# Reshaping a minibinder against a bacterial DNA-binding protein

The target is a DNA-binding protein from Pseudomonadota, or possibly one domain of it. Its binding site is mostly helical, with a hydrophobic patch bordered by charged and polar side chains.

Target sequence: MSLSNLLAIQRLQRFEASPQGVQRLLAAAERNLADAGLPALSPENRFDAAYKCIMQCATIGLWAHGYRTPTSQTGHHQTTLQCLIHTLGVPAEVLIVLDALRKRRNQNDYEGEPVSPAAVAECRVQAQDLLARTRGFLQTEFPHLIALSP

Starting binder: SRDEIRGFKRFLIRVLRILIARSRSPSLRRFLRFLLRELRSGHVNESFLQEIMEFIRAVIKGSQ

Here is the predicted structure of the unmutated complex.
């Protein structure tokens, strides 16, 4: 489903992010990825931090294209991740993996199941890959959003 | 039952090994290997087994 179709059915809204807003969210994503590497944090919190990085990158992709999801809508995380094929050119196979991490995170929160070190490592790798893609995309396609303002 | 869960777990392991062997995506293959490791650890609940089955179905559908 295209971005314009999602806008028409109100799963997306028009939104013009400022360069400062994009830079602030990008910095937050970078901090969350770094936090996911802190051995003093529980595996559950490290997983959550890596997952937040993923969601913030996906949000930046939408913002760069002039969109956002309404946070009050059910399934806004899923919509945000699904848009990655259009916003950042993420392959369908990677989208399937990212959606599995979303479902895993929901289960971790809801049932209190322990998060394995392997699950943390997998979520961190996906976050690192997506953050690198996000930075590269901004540098190439939307350099004004990451340019320093005088 | 315990025997049904054990049988389902063995089935999922078998399918994951097939998908790993056939996958041409390094990112997908790495994630499949992660799932296989989790299943072999012996500390998976029924909810996680269902998540793995849903993931397998999504991968198979995506290859059609």
């Amino acid at each position: 489903m295209s971005l314009s179709n999602l806008l028409a059915i109100q799963r997306l809204q028009r939104f013009e992010a400022s360069p400062q807003g994009v830079q602030r969210l990008l910095a937050a994503a970078e901090r969350n990825l770094a936090d996911a590497g802190l051995p003093a944090l529980s595996p559950e919190n490290r997983f959550d931090a890596a997952y937040k990085c993923i969601m913030q990158c996906a949000t930046i992709g939408l913002w760069a294209h002039g969109y956002r999801t309404p946070t009050s809508q059910t399934g806004h995380h899923q919509t945000t991740l699904q848009c990655l094929i259009h916003t950042l050119g993420v392959p369908a196979e990677v989208l399937i993996v990212l959606d599995a991490l979303r479902k895993r995170r929901n289960q971790n929160d809801y049932e209190g199941e322990p998060v394995s070190p392997a699950a943390v490592a997998e979520c961190r790798v996906q976050a690192q890959d997506l953050l690198a893609r996000t930075r590269g995309f901004l540098q190439t396609e939307f350099p004004h959003l990451i340019a320093l303002s005088p | 039952s315990r025997d049904e869960i054990r049988g389902f777990k063995r089935f999922l392991i078998r399918v994951l090994r097939i998908l790993i062997a056939r996958s041409r995506s390094p990112s997908l293959r790495r994630f499949l290997r992660f799932l296989l490791r989790e299943l072999r650890s012996g500390h998976v609940n029924e909810s996680f087994l269902q998540e793995i089955m849903e993931f397998i179905r999504a991968v198979i559908k995506g290859s059609q």

All structures here are predicted, and each binding change reflects a model's assessment of the interface, not a measurement. The binder has 64 residues, so all higher residue numbers belong to the target. Each step modifies the current lead, initially the starting binder.

## Step 1: S25V

Binder S25, in a loop, rests against target E93. With valine there, predicted binding is essentially unchanged, and the lead stays. Valine touches the same glutamate and finds no new partner.

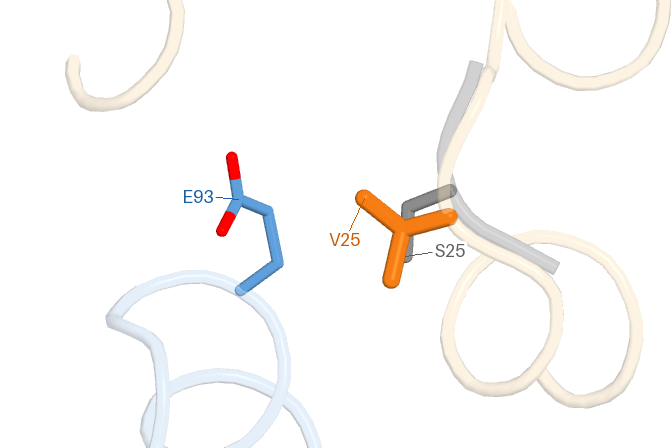
S25V beside target E93, with the old side chain gray, the new one orange and target residues blue. Throughout, dashed lines are the polar contacts of just the one model drawn; the text goes by what most predictions agree on, which may be fewer bonds.

## Step 2: E51D

E51, on binder helix 3, forms a salt bridge with target R104. Shortening it to aspartate reduces predicted binding, so glutamate stays. D51 hydrogen-bonds to Q107 instead, while binder E38 takes up R104. Charge alone seems insufficient without glutamate's reach.

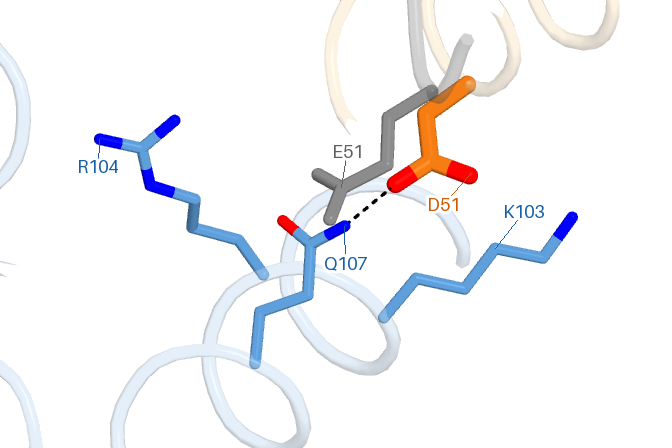
E51D with target K103, R104 and Q107.

## Step 3: G62Y

G62, near the end of helix 3, has no lasting target contact. The tyrosine variant ranks better and becomes the lead. Y62 lies against target A92, E93 and I96 and hydrogen-bonds to E93, probably helping by covering surface that glycine leaves bare.

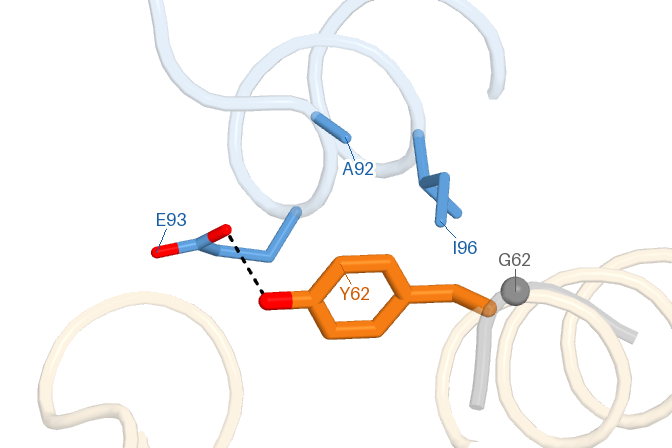
G62Y with target A92, E93 and I96.

## Step 4: F31Y/F55N

F31, on helix 2, contacts target V97, A100, L101 and E122, while F55, on helix 3, covers I96, V97 and A100. Predicted affinity falls sharply, and both phenylalanines stay. Y31 loses L101, and N55 only grazes A100. Added polarity probably suits this hydrophobic patch poorly, though the two effects cannot be separated.

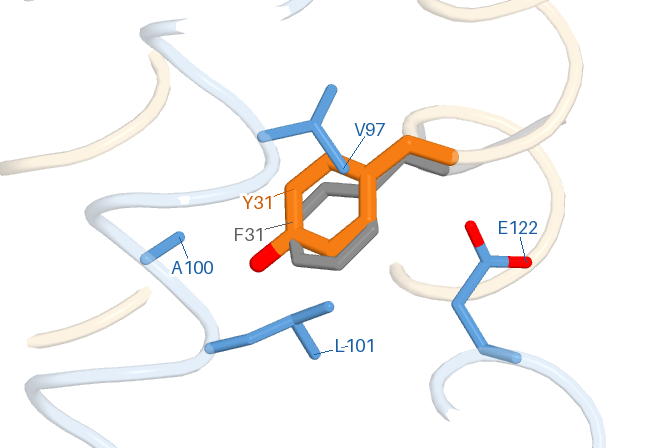
F31Y with target V97, A100, L101 and E122.

## Step 5: F31I

Here only F31 changes, trading the ring that sits on the hydrophobic patch for isoleucine. This is expected to hurt greatly and is discarded. The model cannot place the variant reliably, leaving no contacts to interpret, but hydrophobicity alone is apparently not enough.

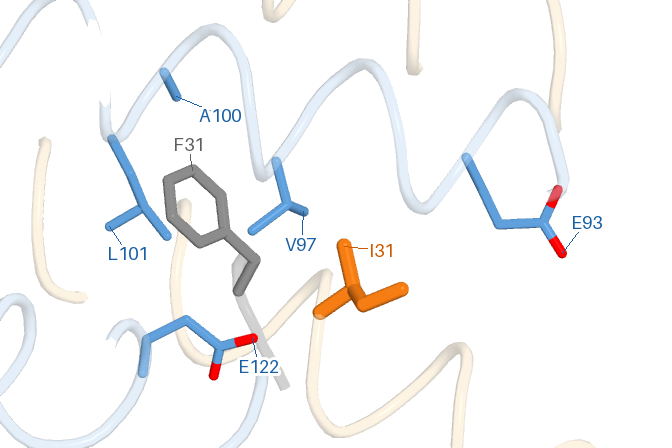
F31I with target E93, V97, A100, L101 and E122.

## Step 6: F34V/R37Q

On helix 2, F34 contacts target A118, A119 and E122, and R37 skims A118. Predicted binding improves, and both substitutions join the lead. V34 retains only A118, which Q37 still skims. Elsewhere, binder E38 gains a salt bridge with R104 and L28 reaches I96, although other contacts lapse. A smaller residue 34 may let the helix settle differently, but neither substitution is tested alone.

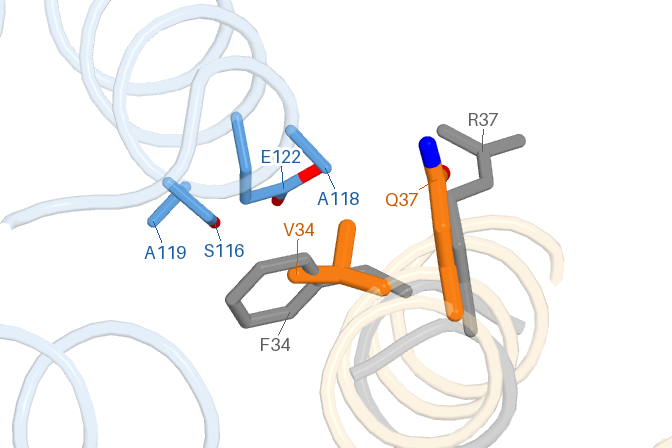
F34V/R37Q with target S116, A118, A119 and E122.

## Step 7: L28Y/E38L

Also on helix 2, L28 leans against target E93 and I96, while E38 pairs with R104 and hydrogen-bonds to S116. The variant ranks far worse and is dropped. Its binding position is too uncertain to read. Leucine cannot make glutamate's polar bonds, and tyrosine may crowd position 28, so either could be responsible.

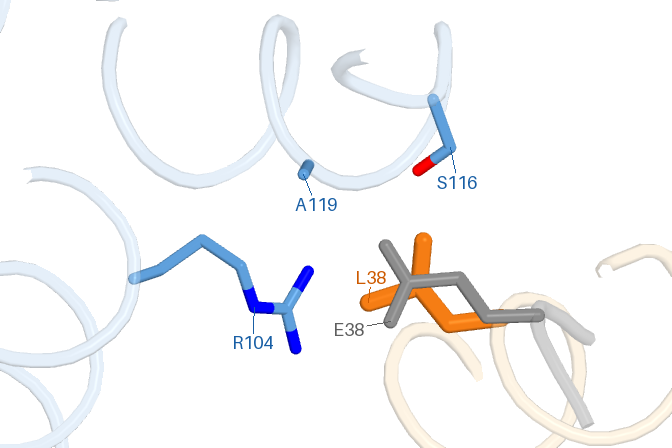
E38L, laid onto the earlier design's pose, with target R104, S116 and A119.

## Step 8: S27A/S47T/F48L

These residues make only glancing contacts in the current lead: S27 on helix 2 with target E93, V94 and V97, and S47 and F48 on helix 3 with Q107 and R104, respectively. Predicted affinity rises, and all three substitutions carry forward. A27 and L48 remain marginal, while T47 fits against Q107 and E113. Threonine's extra methyl group is a plausible contributor, though its share is unknown.

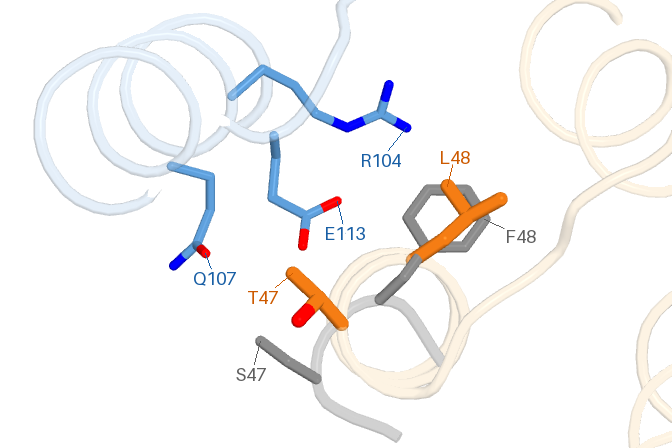
S47T/F48L with target R104, Q107 and E113.

## Step 9: Q37E

Binder Q37 brushes target A118. Glutamate leaves predicted binding about the same and is not adopted. E37 sits more firmly against A118, but alanine offers its charge no partner.

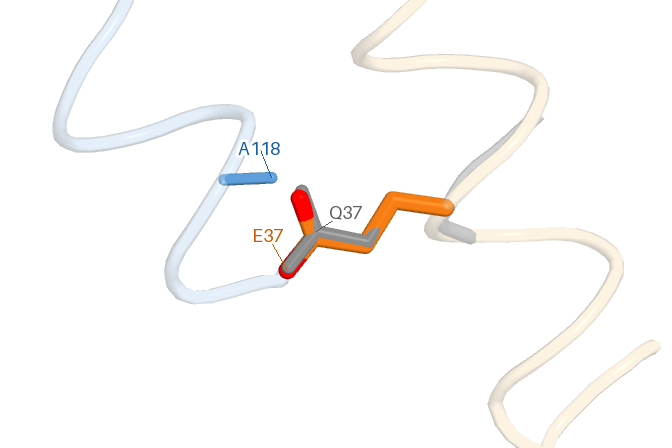
Q37E beside target A118.

## Step 10: R30K/F31M/L48F

R30, on helix 2, forms a salt bridge with target E122, F31 covers the hydrophobic patch, and L48 grazes R104. Together, the substitutions reduce predicted binding, so the lead stands. K30 preserves the salt bridge and F48 lies against R104, but M31 loses A100 and E122, and binder T47 loses E113. The missing ring at 31 is a likely, though unproven, cause.

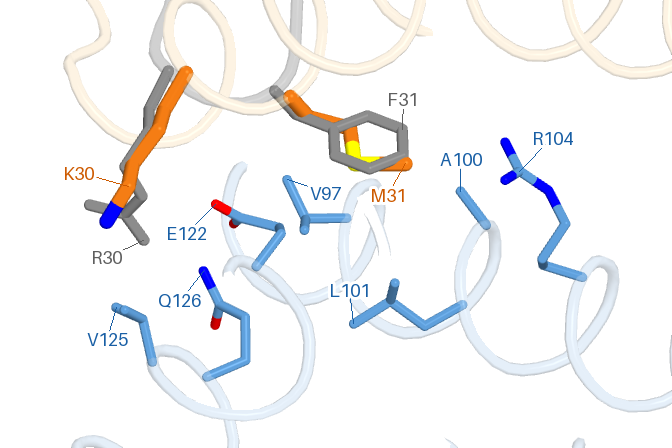
R30K/F31M with target residues including V97, A100, L101 and E122.

## Step 11: A21R

A21, on binder helix 1, makes no sustained contact with the target. Arginine ranks about equally and is not kept. It finds no steady partner either, consistent with a position outside the interface.

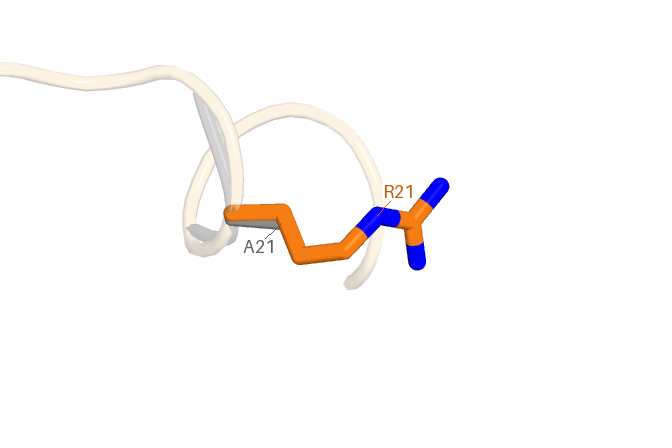
A21R, with no target residue near enough to draw.

## Step 12: Q37E/E38D/F55I

Q37 skims target A118, E38 bonds with R104 and S116, and F55 covers I96, V97 and A100. Predicted affinity drops steeply, and the set is rejected. E37 contacts A118 and D38 keeps both polar bonds, but I55 holds only A100, and binder L28 and F31 lose I96 and L101, respectively. Since Q37E alone makes little difference, thinner hydrophobic packing is the likelier explanation, though E38D may contribute.

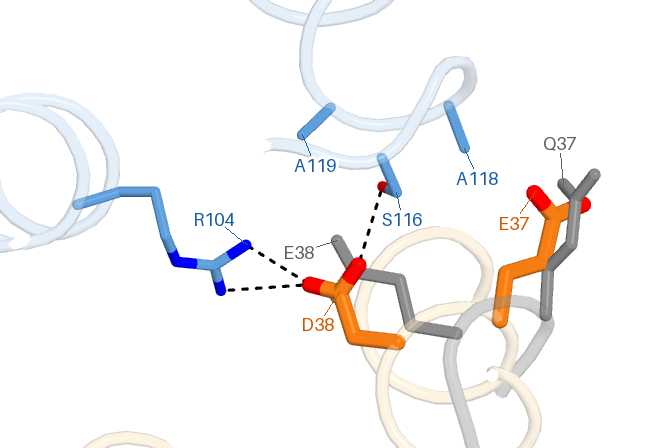
Q37E/E38D with target R104, S116, A118 and A119.

## Step 13: A27S/E38Y/E51Y

A27 lightly touches target E93, V94 and V97, while E38 and E51 both pair with R104. The combination is expected to hurt badly and is set aside. S27 stays peripheral, and Y38 merely rests on S116. Y51 contacts A100, K103, R104 and Q107 and hydrogen-bonds to the A100 backbone. That broad contact apparently cannot make up for leaving R104 without its acidic partners.

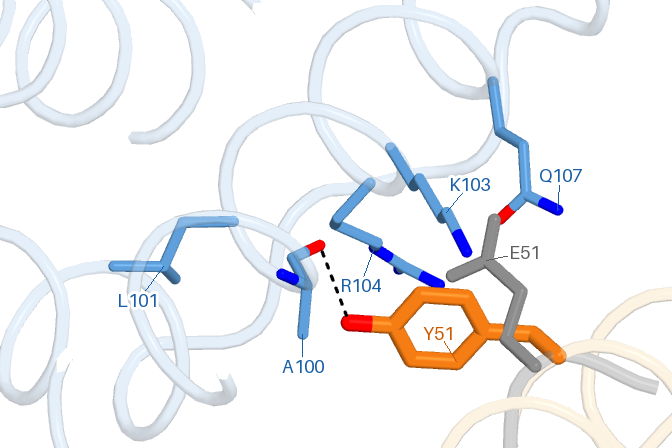
E51Y with target A100, L101, K103, R104 and Q107.

## Step 14: F31I/Q37M/E51H

F31 spans the hydrophobic patch, Q37 brushes target A118, and E51 pairs with R104. Predicted binding is greatly reduced, leaving the lead in place. I31 retains only V97, M37 remains marginal, and H51 lies against K103 and Q107 without a salt bridge. Step 5 suggests that F31I could explain much of the loss.

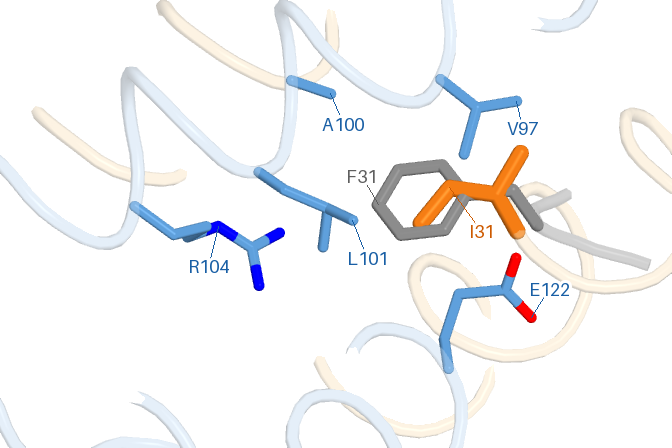
F31I with target V97, A100, L101, R104 and E122.

## Step 15: L48E/E51N

On helix 3, L48 grazes target R104 and E51 forms a salt bridge with it. This pair ranks worse and is not retained. N51 gives up the bridge and only skims K103 and Q107, while E48 lands near the negatively charged target E113. Lost attraction and new repulsion may both matter.

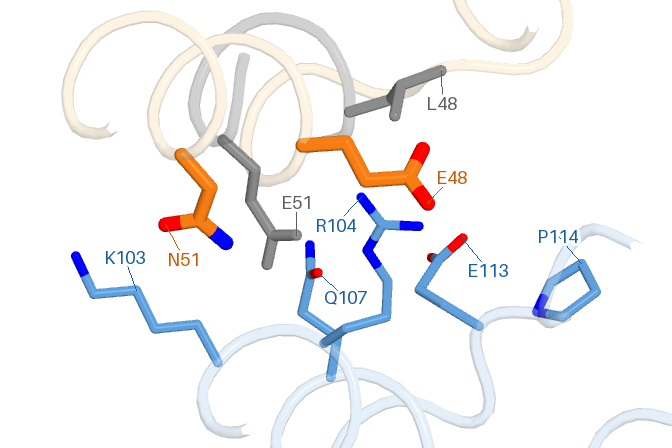
L48E/E51N with target K103, R104, Q107, E113 and P114.

## Step 16: S23T/Q37E

Binder S23, in a loop, has no persistent target contact, and Q37 skims A118. Predicted affinity hardly moves, so the lead is kept. T23 remains unengaged, and E37 again meets A118 without evident benefit.

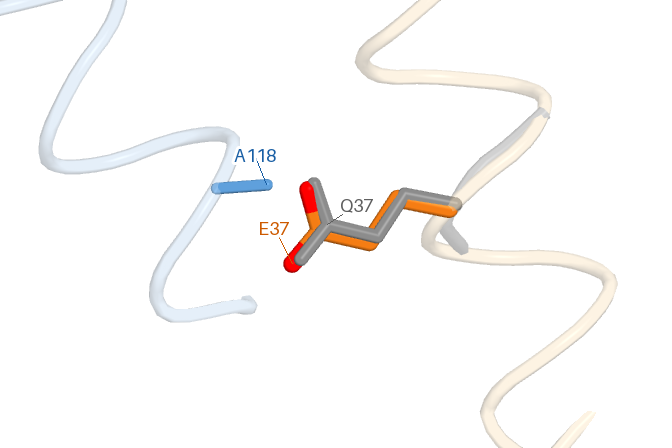
Q37E next to target A118.

## What this target wants from a binder

The best design is the lead from step 8, carrying S27A/F34V/R37Q/S47T/F48L/G62Y. It ranks far better than the starting binder, and its interface is predicted with confidence.

Final binder: SRDEIRGFKRFLIRVLRILIARSRSPALRRFLRVLLQELRSGHVNETLLQEIMEFIRAVIKYSQ

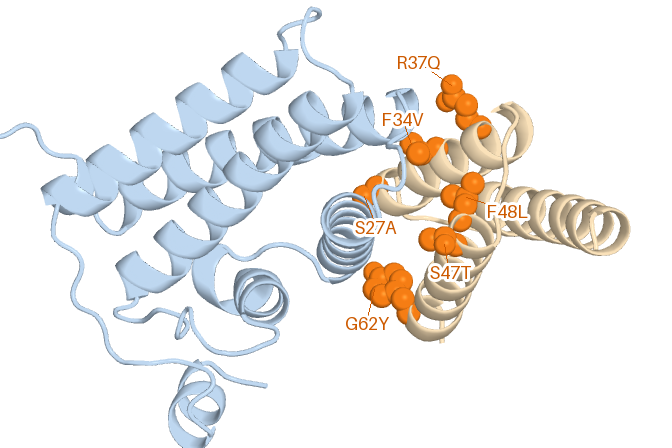
The final complex, with the target pale blue, the binder pale orange and side chains that differ from the start as orange spheres.

The predictions favor phenylalanine at binder positions 31 and 55, over the target patch of I96, V97, A100 and L101. L28 adjoins this core, and tyrosine at 62 extends it toward A92 and E93. Around it, they favor complementary charges, with E38 and E51 facing target R104 and R30 facing E122. Binder E54 also pairs with K103, and N45 hydrogen-bonds to E113, though neither is varied here. V34 and T47 suit the edges, with evidence only from combined substitutions. Positions 21, 23, 25 and 37 seem tolerant of the changes tried.

The predictions argue against smaller or more polar replacements for the core phenylalanines, shortening or neutralizing the glutamates facing R104, and placing an acid near target E113. The single-substitution evidence is clearest for keeping F31 and E51 and adding Y62.